Designing a nanobody against ribosomal protein bS6

The target is bS6, a protein of the small ribosomal subunit, from an unclassified Spirochaetota bacterium.

Target sequence: MRAYEAVLIFRPEGDLLAGGREFVKTLFSGGGCKVLKEEDMGDRLLAYAVKKSKRGFYVFYELEAEPESIHAMDKALKLRNEILKYLFIRKEE

The site is mostly helical. One stretch includes the target's Glu22, Phe23, Thr26, Leu27, Ser29, Gly30 and Gly31, and another includes Glu68, Ser69, Ala72, Met73, Lys75 and Ala76. Gly32 and Glu66 lie in adjoining loops.

The binder is a 113-residue nanobody, numbered sequentially along its chain rather than by an antibody scheme.

Starting sequence: QVQLQESGGGLVQPGGSLRLSCAASGTIVEESIMGWYRQAPGKERELVASIISPTRMKYAESVEGRFTISRDNVKNTLYLQMNSLKPEDTAMYYCRDLTNLSWGQGTQVTVSS

Computed backbone of the complex, before any changes:
Amino acid sequence: MRAYEAVLIFRPEGDLLAGGREFVKTLFSGGGCKVLKEEDMGDRLLAYAVKKSKRGFYVFYELEAEPESIHAMDKALKLRNEILKYLFIRKEE
Amino acid sequence: QVQLQESGGGLVQPGGSLRLSCAASGTIVEESIMGWYRQAPGKERELVASIISPTRMKYAESVEGRFTISRDNVKNTLYLQMNSLKPEDTAMYYCRDLTNLSWGQGTQVTVSS
Repeated sequence: MRAYEAVLIFRPEGDLLAGGREFVKTLFSGGGCKVLKEEDMGDRLLAYAVKKSKRGFYVFYELEAEPESIHAMDKALKLRNEILKYLFIRKEE
Repeated sequence: QVQLQESGGGLVQPGGSLRLSCAASGTIVEESIMGWYRQAPGKERELVASIISPTRMKYAESVEGRFTISRDNVKNTLYLQMNSLKPEDTAMYYCRDLTNLSWGQGTQVTVSS
């Protein structure tokens, strides 16, 4: 298990936000992640449009996961319209 | 479209074994995070096991050591081998493609003396 920080940016529209958040909850649970912290950072203006959205709902996570789980989840996240952008950062040893 | 068809459920005595199968179409099991969930009467669905990669699986604590998730990439099929079954394992069991958020229709497992 390695420590990670993650920022996920969701489409901010009600049903899409709710669906995106449910997807991520399901994915982290089934993908072998332990969620240590989840912090809503809120609806924010993006520096540039992503998937034709100028705004996003930001959520910060602290996770423990195997690197292989992070790779598998990355593949799944790319497929979802509800997720505008995401970043995983491995924390130092 | 993703379609998932479970089979292999049934009535079994405590200590018995069952193997559940989930035939998939419209998705590639090898490329997806796949899982088994169960729902006992009056309870919420819970994750039983997931397979994240060829070498990475996750199990609920209540089933670890007794259940084994696996897949056959040629048949595009997910399996759950359930050994040492207990009455508390009684539930409807569902196959799920967590990558595409698709559910199967479920197969009933009943463990009763």

All structures and binding outcomes here are predictions from modeled interfaces, not measurements. Each design mutates the nanobody and is compared with the working design, the best one so far.

1. Q: The nanobody's Ile52, in CDR2, rests against the target's Gly31 and Ser69. How does I52L fare? A: Predicted binding is reduced, and Ile52 stays. The model cannot place this variant reliably. Leucine is just as large but branches farther from the backbone, so shape may matter here.

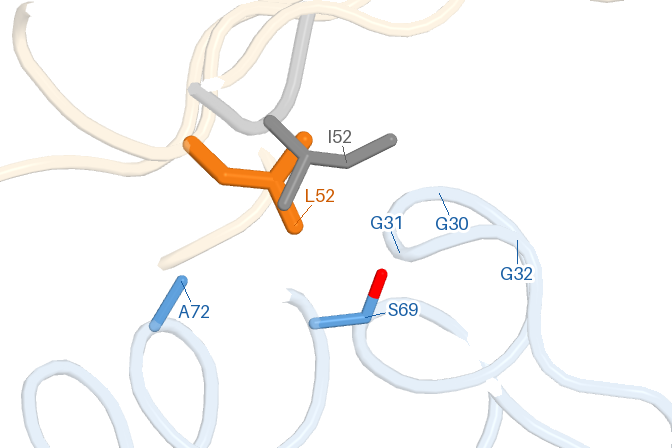
I52L near the target's Gly31, Ser69 and Ala72, with the old side chain gray, the new one orange and target residues blue. The close-ups each come from a single predicted structure, whose polar contacts are dashed; only those that persist from model to model count as bonds in the text.

2. Q: Ser53 in CDR2 lies against the target's Glu68 and hydrogen-bonds to it. What does S53W do? A: The design is inferior by the score and is dropped. No dependable binding pose emerges. Tryptophan probably suffers from replacing a small hydroxyl, well suited to a carboxylate, with a bulky ring.

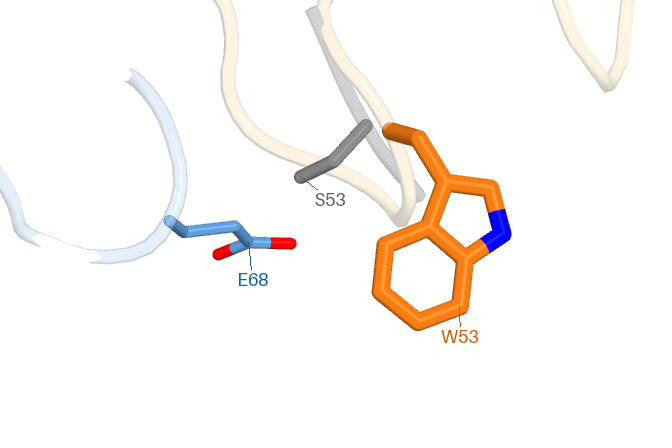
S53W, laid onto the earlier design's pose, beside the target's Glu68.

3. Q: Leu98 in CDR3 contacts the target's Thr26 and Gly30. What follows from L98I? A: Predicted binding is improved, and L98I enters the working design. Ile98 now packs against the target's Leu27. Its different branching may offer a better hydrophobic match.

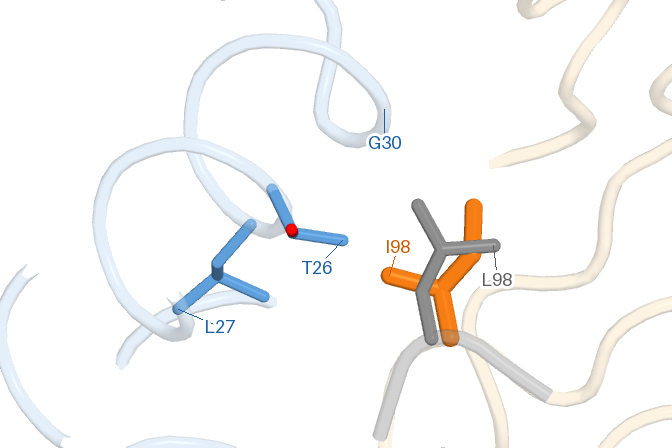
L98I with the target's Thr26, Leu27 and Gly30.

4. Q: Thr99 in CDR3 sits against the target's Ala76. How does T99V compare? A: It is inferior by the score, so Thr99 remains. The variant's placement is uncertain. Valine has nearly the same shape but lacks the hydroxyl, which may therefore matter, although the contact with Ala76 does not explain why.

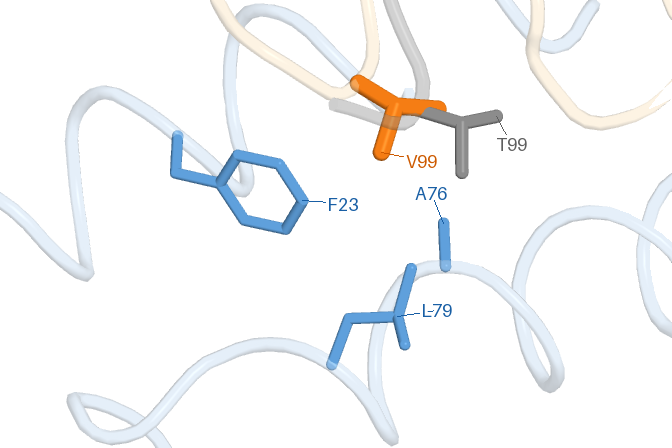
T99V near the target's Phe23, Ala76 and Leu79.

5. Q: Val29 in CDR1 makes no consistent contact with the target. What is the effect of V29I? A: Predicted binding is essentially unchanged, and the mutation is not kept. Ile29 finds no lasting partner either, so the extra carbon presumably has nothing to pack against.

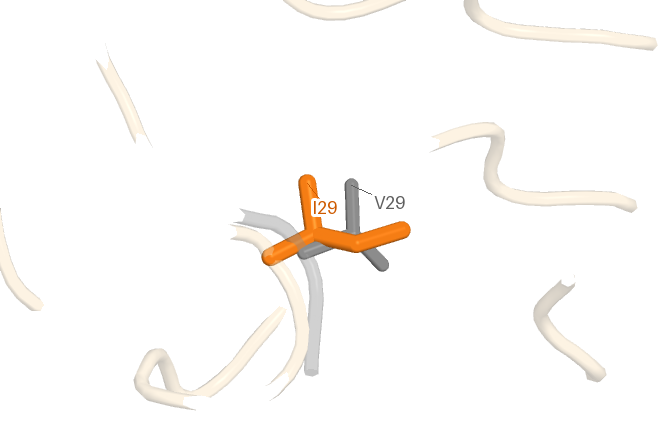
V29I, with no target residue close enough to be drawn.

6. Q: Glu31 in CDR1 only grazes the target's Lys75. What happens with E31D? A: The score is about level, and the working design keeps Glu31. The shorter Asp31 does form a salt bridge with Lys75. If the pair is exposed, the cost of shedding water may offset its attraction.

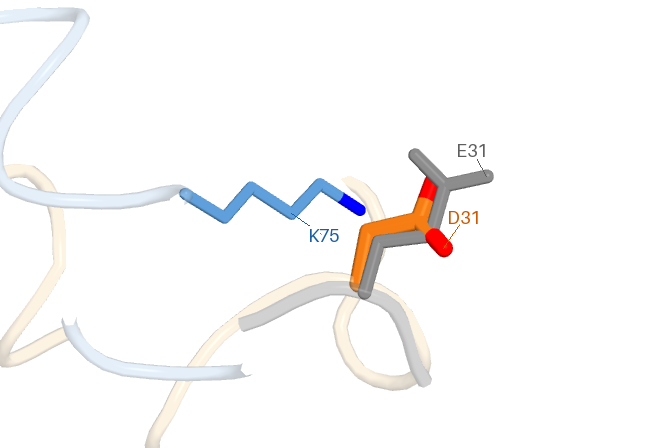
E31D with the target's Lys75.

7. Q: Ile52 contacts the target's Gly31 and Ser69. How does I52Q perform? A: Predicted binding is greatly reduced, and the design is set aside. It yields no trustworthy pose. A flexible, polar amide is probably a poor substitute for a compact hydrocarbon against the helix backbone exposed at a glycine.

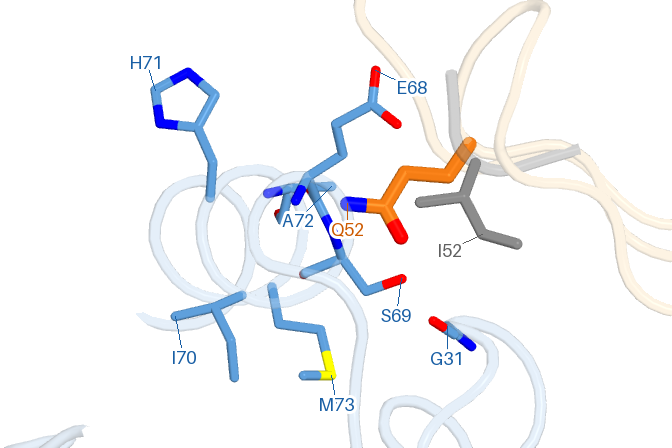
I52Q, laid onto the earlier design's pose, near the target's Gly31, Ser69 and Ala72.

8. Q: What does I52M do at that same contact with the target's Gly31 and Ser69? A: It is far inferior by the score, and Ile52 is retained. Again the complex cannot be modeled with confidence. Methionine is hydrophobic but long and unbranched, which suggests that hydrophobicity alone is insufficient.

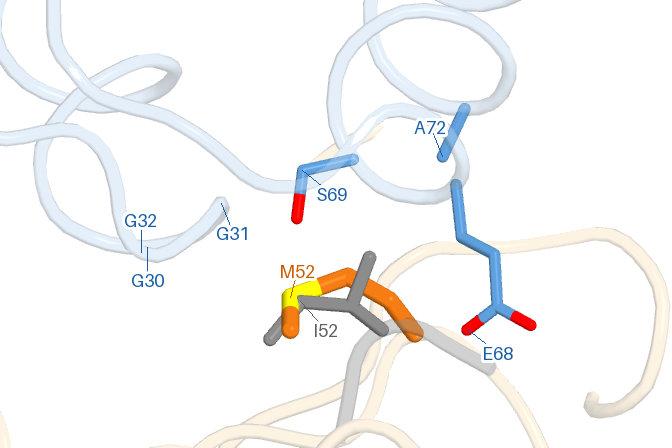
I52M near the target's Gly31, Glu68, Ser69 and Ala72.

9. Q: Ser53 hydrogen-bonds to the target's Glu68. What comes of S53R? A: Predicted binding is sharply reduced, so Ser53 stays. The model settles on no reliable arrangement. Arginine could in principle pair with glutamate, but like tryptophan it may be too large for a spot that serine fits.

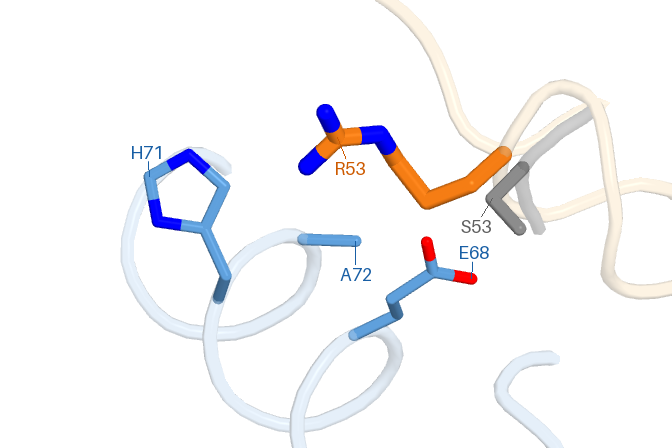
S53R near the target's Glu68, His71 and Ala72.

10. Q: In the working design, Arg56 in CDR2 lies along the target's Glu66 and Glu68. How does R56L fare? A: It is far superior by the score and is carried forward alongside L98I. Leu56 keeps both contacts and adds the target's Ser69, while the nanobody's Lys58 loses its hydrogen bond to the backbone of the target's Ser29. Arginine was packing there without forming a salt bridge. Leucine may fit the glutamates' carbon stems more snugly, with no charge to strip of water.

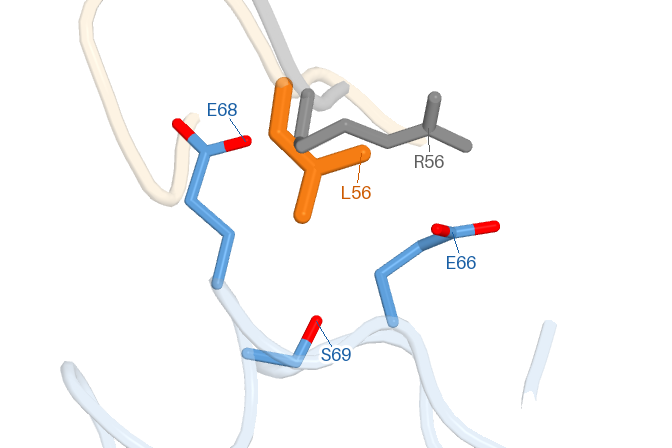
R56L with the target's Glu66, Glu68 and Ser69.

11. Q: Ser50 in CDR2 nestles against the target's Gly30 and hydrogen-bonds to its backbone. What does S50N change? A: Predicted binding is much reduced, and the mutation is discarded. Asn50 keeps the hydrogen bond but loses the packing. The larger amide seems to spoil a close fit that the bond alone cannot replace.

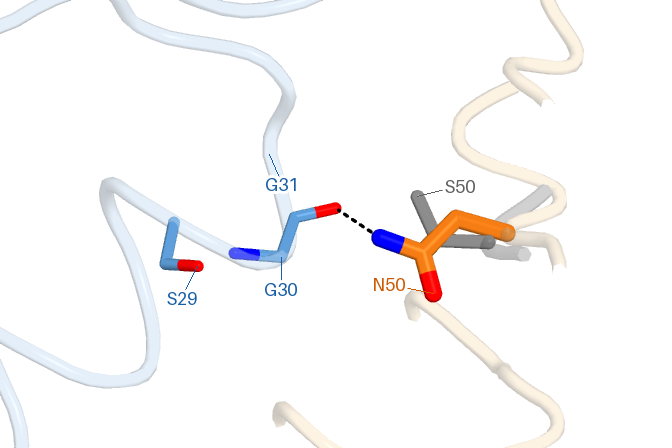
S50N with the target's Ser29, Gly30 and Gly31.

12. Q: Ile52 now rests on the target's Gly31. How does I52Y compare? A: This design is far inferior by the score and goes no further. Its pose is unresolved, plausibly because an aromatic ring cannot fit the space isoleucine occupies.

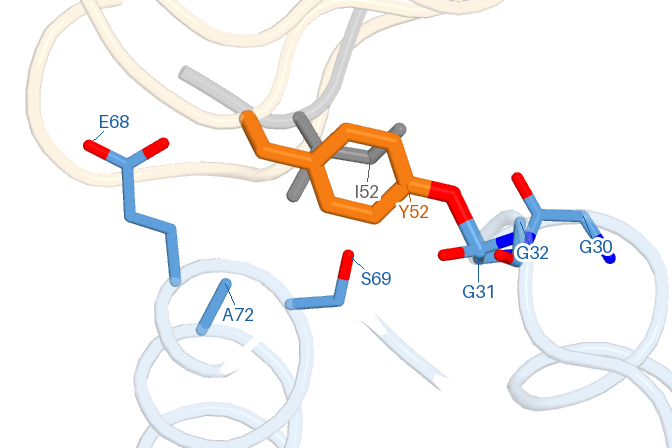
I52Y near the target's Gly30, Gly31, Ser69 and Ala72.

13. Q: Leu56 contacts the target's Glu66, Glu68 and Ser69. What is the result of L56F? A: Predicted binding is reduced, leaving Leu56 in place. Phe56 packs only against Glu66, and the nanobody's Ile98 loses touch with the target's Leu27. The rigid ring may shift the whole nanobody, disturbing even CDR3.

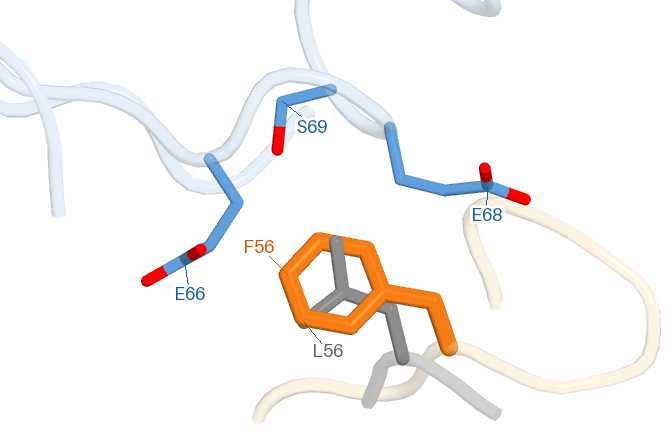
L56F with the target's Glu66, Glu68 and Ser69.

14. Q: Leu101 in CDR3 lies against the target's Phe23 and Thr26. What does L101M do? A: The design is superior by the score, and L101M joins L98I/R56L in the working design. Met101 preserves those contacts and also reaches the target's Glu22. Its longer, flexible chain likely follows the helix surface farther.

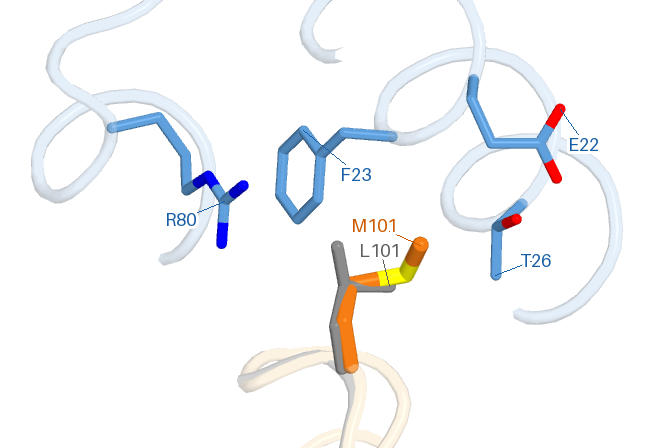
L101M with the target's Glu22, Phe23, Thr26 and Arg80.

15. Q: Ile52 packs against the target's Gly31. What follows from I52G? A: Predicted binding is greatly reduced, and Ile52 remains. No credible pose is found. Removing the side chain probably leaves a gap and loosens CDR2. Together with the other substitutions here, this points to a need for isoleucine's particular shape.

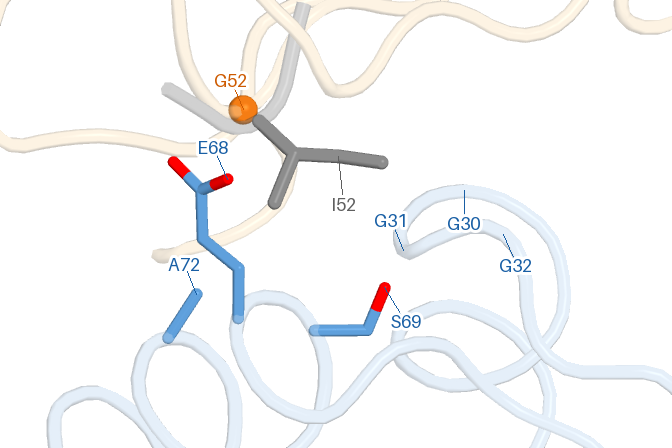
I52G near the target's Gly31, Ser69 and Ala72.

16. Q: Ile33 in CDR1 sits against the target's Ala72. How does I33V perform? A: It is inferior by the score and is not adopted. Val33 merely brushes the target's Gly30, Gly31 and Ala72. The nanobody's Lys58 regains its hydrogen bond to the Ser29 backbone but stops packing against Gly32. Valine, a carbon smaller, appears too short to fill this space.

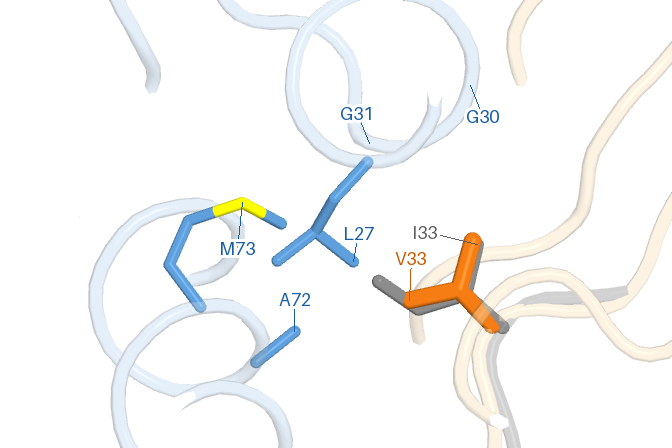
I33V with the target's Leu27, Gly30, Gly31, Ala72 and Met73.

The best design overall is R56L/L98I/L101M. It is far superior to the starting nanobody by the score, and its interface is predicted with confidence.

Final sequence: QVQLQESGGGLVQPGGSLRLSCAASGTIVEESIMGWYRQAPGKERELVASIISPTLMKYAESVEGRFTISRDNVKNTLYLQMNSLKPEDTAMYYCRDITNMSWGQGTQVTVSS

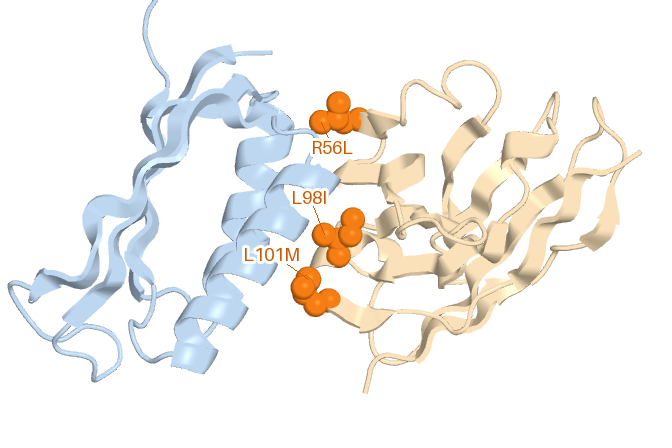
The final complex, with the target pale blue, the nanobody pale orange and the side chains that differ from the start as orange spheres.

For this target, the predictions favor closely fitted side chains, especially in CDR2. The nanobody's position 50 suits a small serine that both packs on the target's Gly30 and bonds to its backbone. Position 52 needs isoleucine against Gly31, with every tested replacement inferior by the score. The hydroxyl-bearing Ser53 and Thr55 hydrogen-bond to the target's Glu68, and Lys58 rests on Gly32, although positions 55 and 58 are untested. Position 56 favors leucine despite its acidic neighbors.

In CDR1 and CDR3, the predictions favor Ile33 against the target's Ala72, Ile98 against Thr26 and Leu27, Thr99 against Ala76, and Met101 along Glu22, Phe23 and Thr26. They argue against larger residues at 50 and 53, an aromatic ring at 56, and valine at 33 or 99. Conservative changes at 29 and 31 offer no predicted gain, even when one adds a salt bridge.